# Tuning a nanobody against CutA, mutation by mutation

The surface this nanobody covers on the divalent ion tolerance protein CutA, from Alphaproteobacteria, is a mix of strand, helix and loop. It offers aromatic and proline rings to pack against, several acidic side chains, and backbone groups available for hydrogen bonds.

Target sequence: MSGHAETPALIWCPFPDEESALSAVNTLLDEGLAACGNLLPGMTSVFVWNGEKDTAREFGLLVKTNAALLDAAVGRLAELHPYETPAVLGWRCDAGAPDTVAWLARIGAPQC

Starting nanobody: QVQLVESGGGLVQAGGSLTLSCVASGRTFSIIAMGWFRQAPGKEREFVAAIVRKNGFTNYADSVKGRFTISRDDAKNTVYLQMNSLKPEETAVYYCAALVRPGSLTRPDSYDYWGQGTQVTVSS

Structure prediction before any mutation:
């Protein structure tokens, strides 16, 4: 199950605002790289930047895709992102509800 | 280590137009985004518009969408704010600001560098 091209996959990335996150996920949907994105407001990020601890108010973006598209979707999201070096991380899911797995497997599939 | 200088403020009648400019100097390569904020007397500084350096993505406050346009000239390290159909309530000091660390495009406390401000007065 893990490692199959149709395995569900997720991508997590903080964004500096809702509009840039919406624009990025809409582009992924239009390009057939993802099926869905969830935006999470009210996030406080804690990080080190240039050797100093800092905090920021950011939006979280959770993207739903599949293992076959994961590397391409991660790369595309990084290109679309406002930051030069955005924290874009993806992973394959170990489990999913059958209808969810079937839905995500259809992203980018050829039509017959 | 970023210096910002605004210009273009002044007096304009309601319904009129005005273009603000902001010239950045210093370590401009560190800039993630340039923003415009405004502050009327006795009020908090409020977000107006921002433009991202990497890809030109723009964000506008709802109150100015469709009337204001932010743009840039990378060769001049300059960001512009075109303000059309100005309203008297938009009378304020307009500030240019630079975001150089990850943070909210729309929150003043995310921006580390600020210009001195330019007065815009919209008469009725």
């Amino acid at each position: 199950m893990s490692g199959h091209a149709e395995t569900p996959a997720l991508i997590w990335c903080p964004f500096p605002d809702e509009e840039s996150a919406l624009s990025a996920v809409n582009t992924l949907l239009d390009e057939g790289l993802a099926a869905c994105g969830n935006l999470l407001p009210g996030m406080t990020s804690v990080f080190v930047w240039n050797g100093e601890k800092d905090t920021a108010r950011e939006f979280g973006l959770l993207v739903k895709t599949n293992a076959a598209l994961l590397d391409a979707a991660v790369g595309r999201l990084a290109e679309l992102h406002p930051y030069e070096t955005p924290a874009v991380l993806g992973w394959r899911c170990d489990a999913g509800a059958p209808d969810t797995v079937a839905w995500l497997a259809r992203i980018g599939a050829p039509q017959c | 280590q970023v210096q910002l200088v605004e210009s273009g403020g002044g007096l304009v009648q309601a319904g009129g137009s005005l273009t603000l400019s902001c010239v950045a100097s210093g370590r401009t390569f560190s800039i993630i985004a340039m923003g415009w904020f405004r502050q009327a007397p006795g009020k908090e500084r409020e977000f107006v518009a921002a433009i991202v350096r990497k890809n030109g993505f723009t964000n506008y406050a709802d109150s100015v969408k469709g009337r204001f346009t932010i743009s840039r000239d990378d060769a001049k390290n300059t960001v512009y704010l075109q303000m059309n159909s100005l309203k008297p309530e938009e009378t304020a000091v307009y500030y240019c600001a630079a975001l150089v660390r990850p943070g909210s495009l729309t929150r003043p406390d995310s921006y580390d560098y600020w210009g001195q401000g330019t007065q815009v007065t919209v008469s009725s």

All structures and binding effects here are computed, not measured. Numbering runs sequentially along each chain and follows no antibody scheme.

At the start, the binder's CDR2 reaches target residues D17 to S23 and A78 to E84, while I32 of CDR1 rests on target Y83. CDR3 meets the target aromatics F47, W49 and Y83, along with P16, D17, D54 and R57.

## 1. N to F at position 59, P to V at position 102

In the computational screen, this pair is predicted to weaken binding greatly. Binder N59 normally hydrogen-bonds to target D17, which phenylalanine cannot do, and P102 sits against target F47, W49 and Y83. The mutant has no reliable pose, so either loss could be responsible.

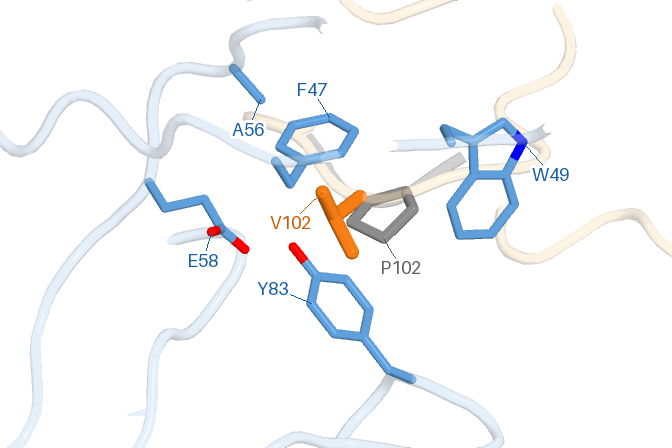
P to V at position 102 near target F47, W49 and Y83, with the old side chain gray, the new one orange and target residues blue. In every panel, a dashed line is a polar contact in that particular model; the discussion ignores those that don't recur across predictions.

## 2. L to F at position 99, S to G at position 110

In this binder, these mutations boost predicted binding, and both are kept. Neither original residue holds a steady target contact. F99 now grazes target Y83, while G110 stays off the interface. Elsewhere, binder K54 adds a hydrogen bond to the backbone of target E79, and R101 picks up target F47. The benefit may come from the loops settling differently.

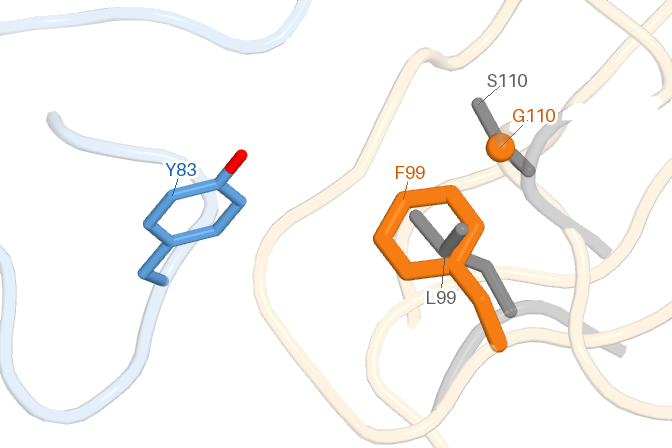
L to F at position 99 and S to G at position 110, with target Y83.

## 3. R to A at position 53, L to M at position 105

This mutant is expected to bind more avidly than the best design so far, and takes its place. Alanine gives up the salt bridge to target E84, and binder K65 loses its bridge to target E19. M105 keeps leucine's backbone hydrogen bond to target P16 and its packing on P16 and D17. Binder S104 newly leans on target R57 and bonds to its backbone, which may help offset the lost bridges.

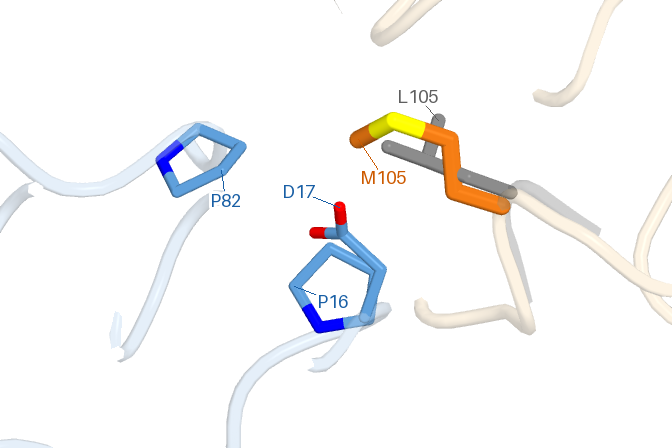
L to M at position 105, with target P16, D17 and P82.

## 4. R to K at position 101, S to D at position 104

The calculations predict stronger binding for this pair, so both carry forward. K101 preserves the salt bridge to target D54 and the contact with W49, though not F47. D104 makes a backbone-to-backbone hydrogen bond with target R57 and extends its packing to target F59, while binder F99 now rests on target P16. An acid beside an arginine is plausibly favorable, but neither mutation is tested alone.

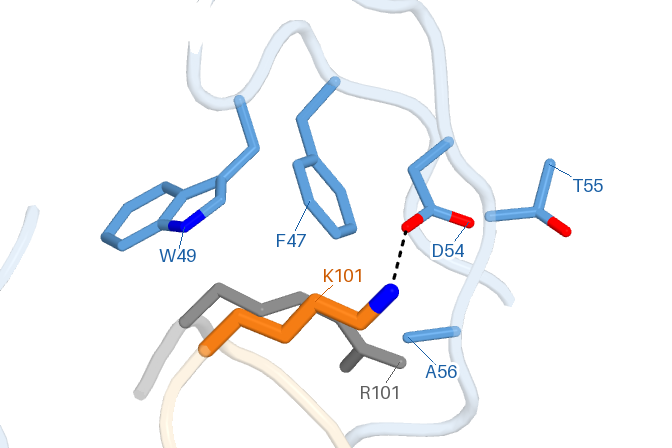
R to K at position 101, with target F47, W49 and D54.

## 5. K to A at position 54, P to F at position 102

Here the two mutations sharply reduce modelled binding, and no dependable pose emerges. Binder K54 ordinarily hydrogen-bonds to the backbone of target A78, H81 and Y83, a job alanine cannot take over. Phenylalanine might seem suited to the aromatics around P102, but it is much bulkier and lacks proline's backbone constraint.

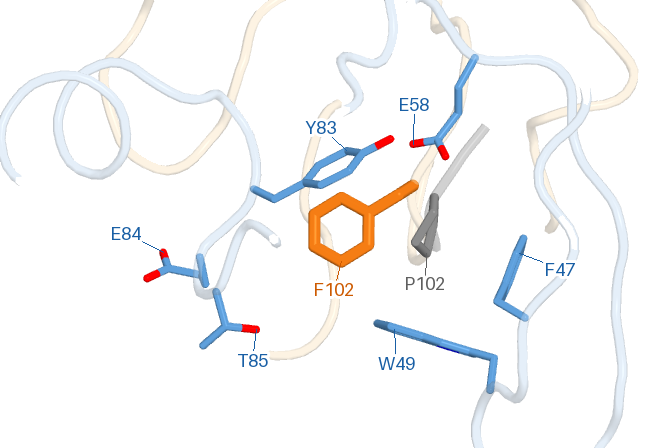
P to F at position 102, overlaid on the earlier pose with target F47, W49 and Y83.

## 6. I to W at position 32, G to H at position 103

The binder with these changes is expected to bind far less avidly than the best design so far. Both original residues engage target Y83, I32 by packing and G103 through a backbone hydrogen bond. Two larger side chains may crowd that tyrosine, although the mutant's placement is too uncertain to show it.

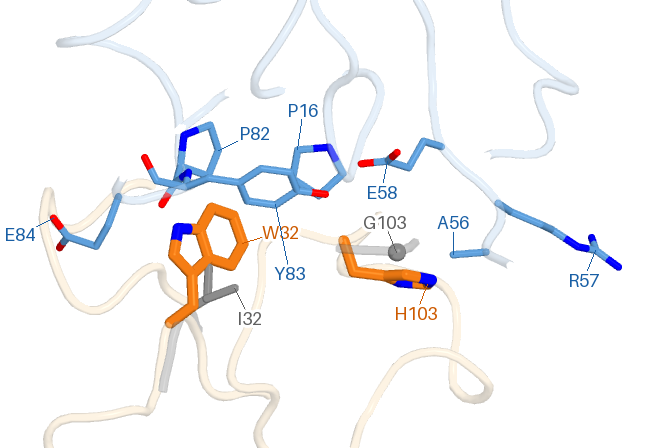
I to W at position 32 and G to H at position 103, overlaid on the earlier pose with target R57, P82 and Y83.

## 7. F to S at position 57, D to E at position 104

The screen predicts much weaker binding for this pair. The nanobody adopts a different pose in which neither new residue keeps a steady contact. Serine is probably too small to replace the ring lying across target E19, S20 and S23. Glutamate conserves the charge of D104, yet the contacts with target R57 and F59 are gone.

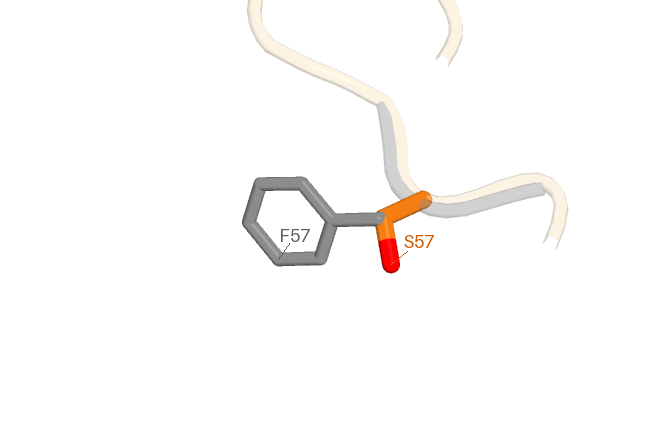
F to S at position 57, with the earlier binder superimposed on the mutant's pose.

## 8. I to V at position 32, K to F at position 101

In this nanobody, these substitutions cut predicted binding severely. V32 still meets target Y83 and adds P82. F101 packs against target W49 and Y83 but forfeits the salt bridge to D54. Nearby, binder F99 gains target Y83, and P102 trades target W49 for A56. Extra nonpolar contact apparently cannot make up for the missing charge pair and altered proline packing.

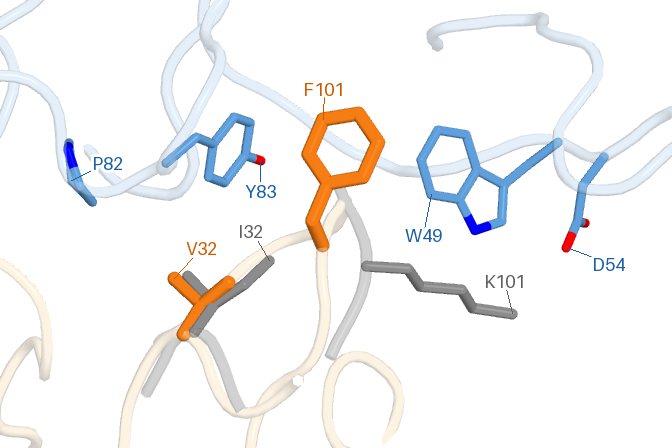
I to V at position 32 and K to F at position 101, with target W49, D54, P82 and Y83.

## 9. F to R at position 57, P to G at position 102

This mutant is predicted to bind far less avidly than the best design so far, and cannot be placed with confidence. It removes two binder rings that lie against separate parts of the target. Glycine offers the target aromatics no side chain and probably loosens CDR3 as well.

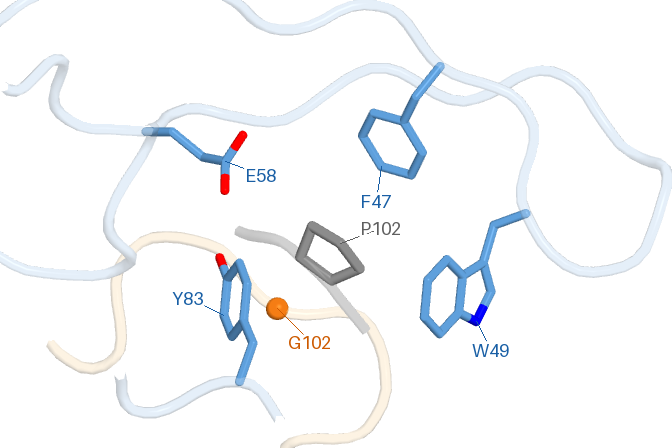
P to G at position 102, overlaid on the earlier pose with target F47, W49 and Y83.

## 10. V to P at position 100, R to E at position 107

In the screen, this combination is predicted to weaken binding. Binder R107 sits close to target R57, so reversing its charge looks attractive on paper. However, E107 forms no steady contact, the packing on R57 disappears, and binder D62 ends up near the similarly charged target E19. P100 only brushes target W49, as valine does, though it could strain the loop.

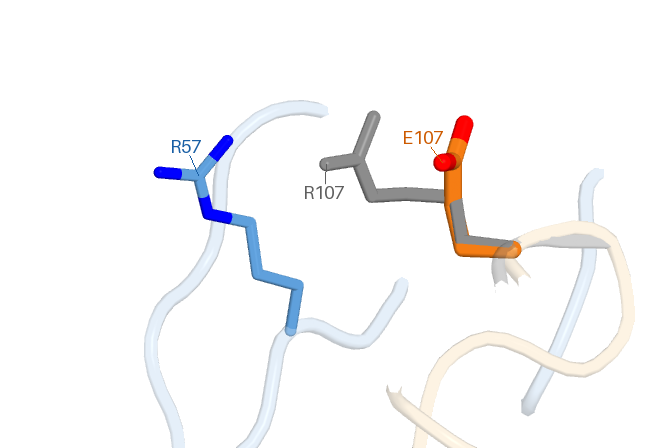
R to E at position 107, with target R57.

## 11. K to T at position 54, F to R at position 57

Together, these CDR2 mutations greatly reduce computed binding and leave no trustworthy pose. Threonine is likely too short to reach the target backbone groups that lysine bonds to. Arginine could in principle pair with target E19, but it may be a poor substitute for a flat ring on that helix.

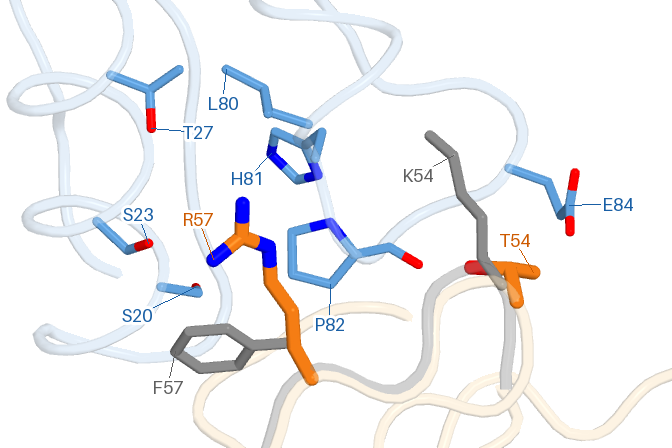
K to T at position 54 and F to R at position 57, overlaid on the earlier pose with target S20, S23, H81 and E84.

## 12. P to N at position 102, R to K at position 107

With this pair, the binder is expected to hold CutA far less tightly than the best design so far. Lysine keeps the charge at 107, so suspicion falls more on placing a polar asparagine among target F47, W49 and Y83. Without a credible pose, that remains an inference.

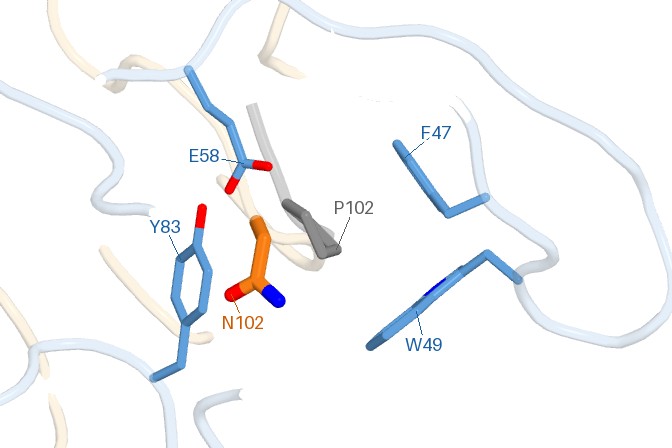
P to N at position 102, overlaid on the earlier pose with target F47, W49 and Y83.

## 13. K to T at position 54, G to L at position 103

The calculations predict a large loss of binding from these mutations, with no settled placement. Binder K54 and G103 both hydrogen-bond to target Y83. Threonine probably falls short of lysine's partners, while leucine adds bulk where the loop may need glycine's small size or flexibility.

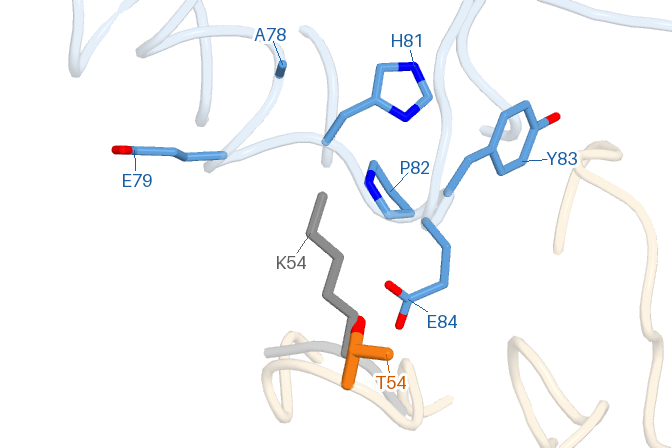
K to T at position 54, overlaid on the earlier pose with target A78, H81 and Y83.

## 14. F to A at position 99, K to R at position 101

In this binder, the pair lowers predicted binding steeply, and the pose becomes uncertain. Arginine at 101 bridges to target D54 in earlier designs, which makes alanine the likelier culprit. It removes the ring resting on target P16 and may leave CDR3 poorly supported.

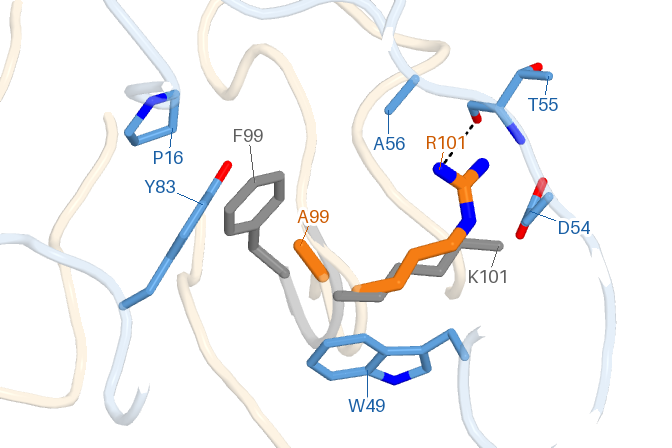
F to A at position 99 and K to R at position 101, with target P16, W49 and D54.

## 15. F to N at position 57, M to L at position 105

This mutant is expected to bind much less avidly than the best design so far, and yields no convincing pose. Leucine at 105 makes the same contacts as methionine in earlier designs. That points toward the loss of the binder's F57 ring from target E19, S20 and S23.

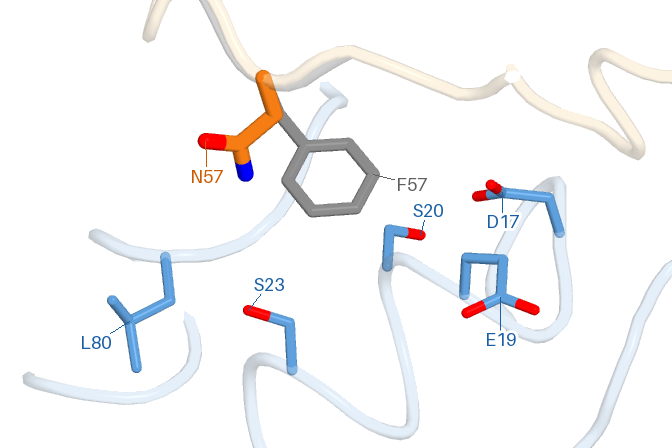
F to N at position 57, overlaid on the earlier pose with target E19, S20 and S23.

## 16. F to Y at position 57, D to N at position 104

In the screen, these conservative mutations are predicted to weaken binding. Y57 gains hydrogen bonds to target D17 and the S20 backbone but loses S23. N104 keeps the backbone bond with target R57 while giving up its charge and the contact with target F59. Binder F99 adds target Y83, and R107's charge no longer sits close to target R57. The losses seem to outweigh these gains.

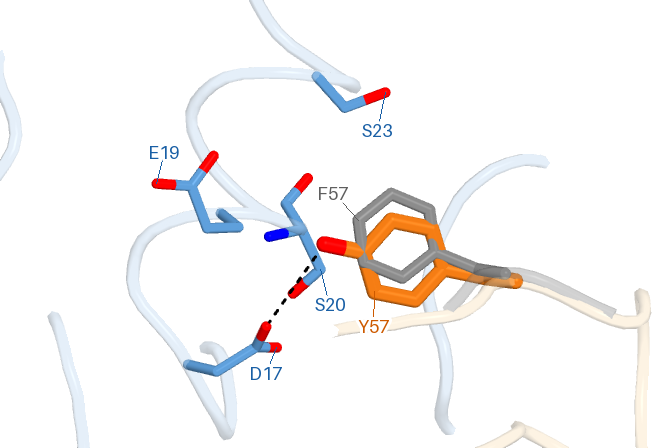
F to Y at position 57, with target D17, E19, S20 and S23.

## What CutA wants from a binder

The best design overall is mutant 4, with a confidently modelled interface and predicted binding far stronger than at the start. It carries A53, F99, K101, D104, M105 and G110.

Final nanobody: QVQLVESGGGLVQAGGSLTLSCVASGRTFSIIAMGWFRQAPGKEREFVAAIVAKNGFTNYADSVKGRFTISRDDAKNTVYLQMNSLKPEETAVYYCAAFVKPGDMTRPDGYDYWGQGTQVTVSS

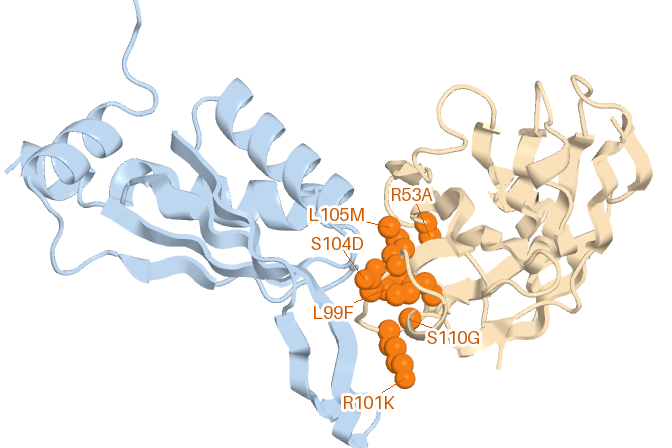
The final complex, with CutA pale blue, the nanobody pale orange and side chains that differ from the start as orange spheres.

Because the mutations come in pairs, individual preferences are inferred. In CDR2, the predictions favor a long, positive lysine at 54 to reach the backbone of target A78, H81 and Y83, and phenylalanine at 57 to cover target E19, S20 and S23. Binder N55 and N59 supply further hydrogen bonds, whereas the salt bridge from 53 appears dispensable.

In CDR3, they favor a bulky nonpolar residue at 99, a positive charge at 101 for target D54, proline at 102 against the target aromatics, and glycine at 103 beside target Y83, which binder I32 also touches. Aspartate at 104 and methionine at 105 complete the interface with backbone bonds to target R57 and P16.

The changes to avoid are replacing binder K54, F57 or P102, enlarging G103, and trading the charge at 101 for an aromatic ring. Every mutant that does one of these is predicted to bind less well, even when it gains new contacts.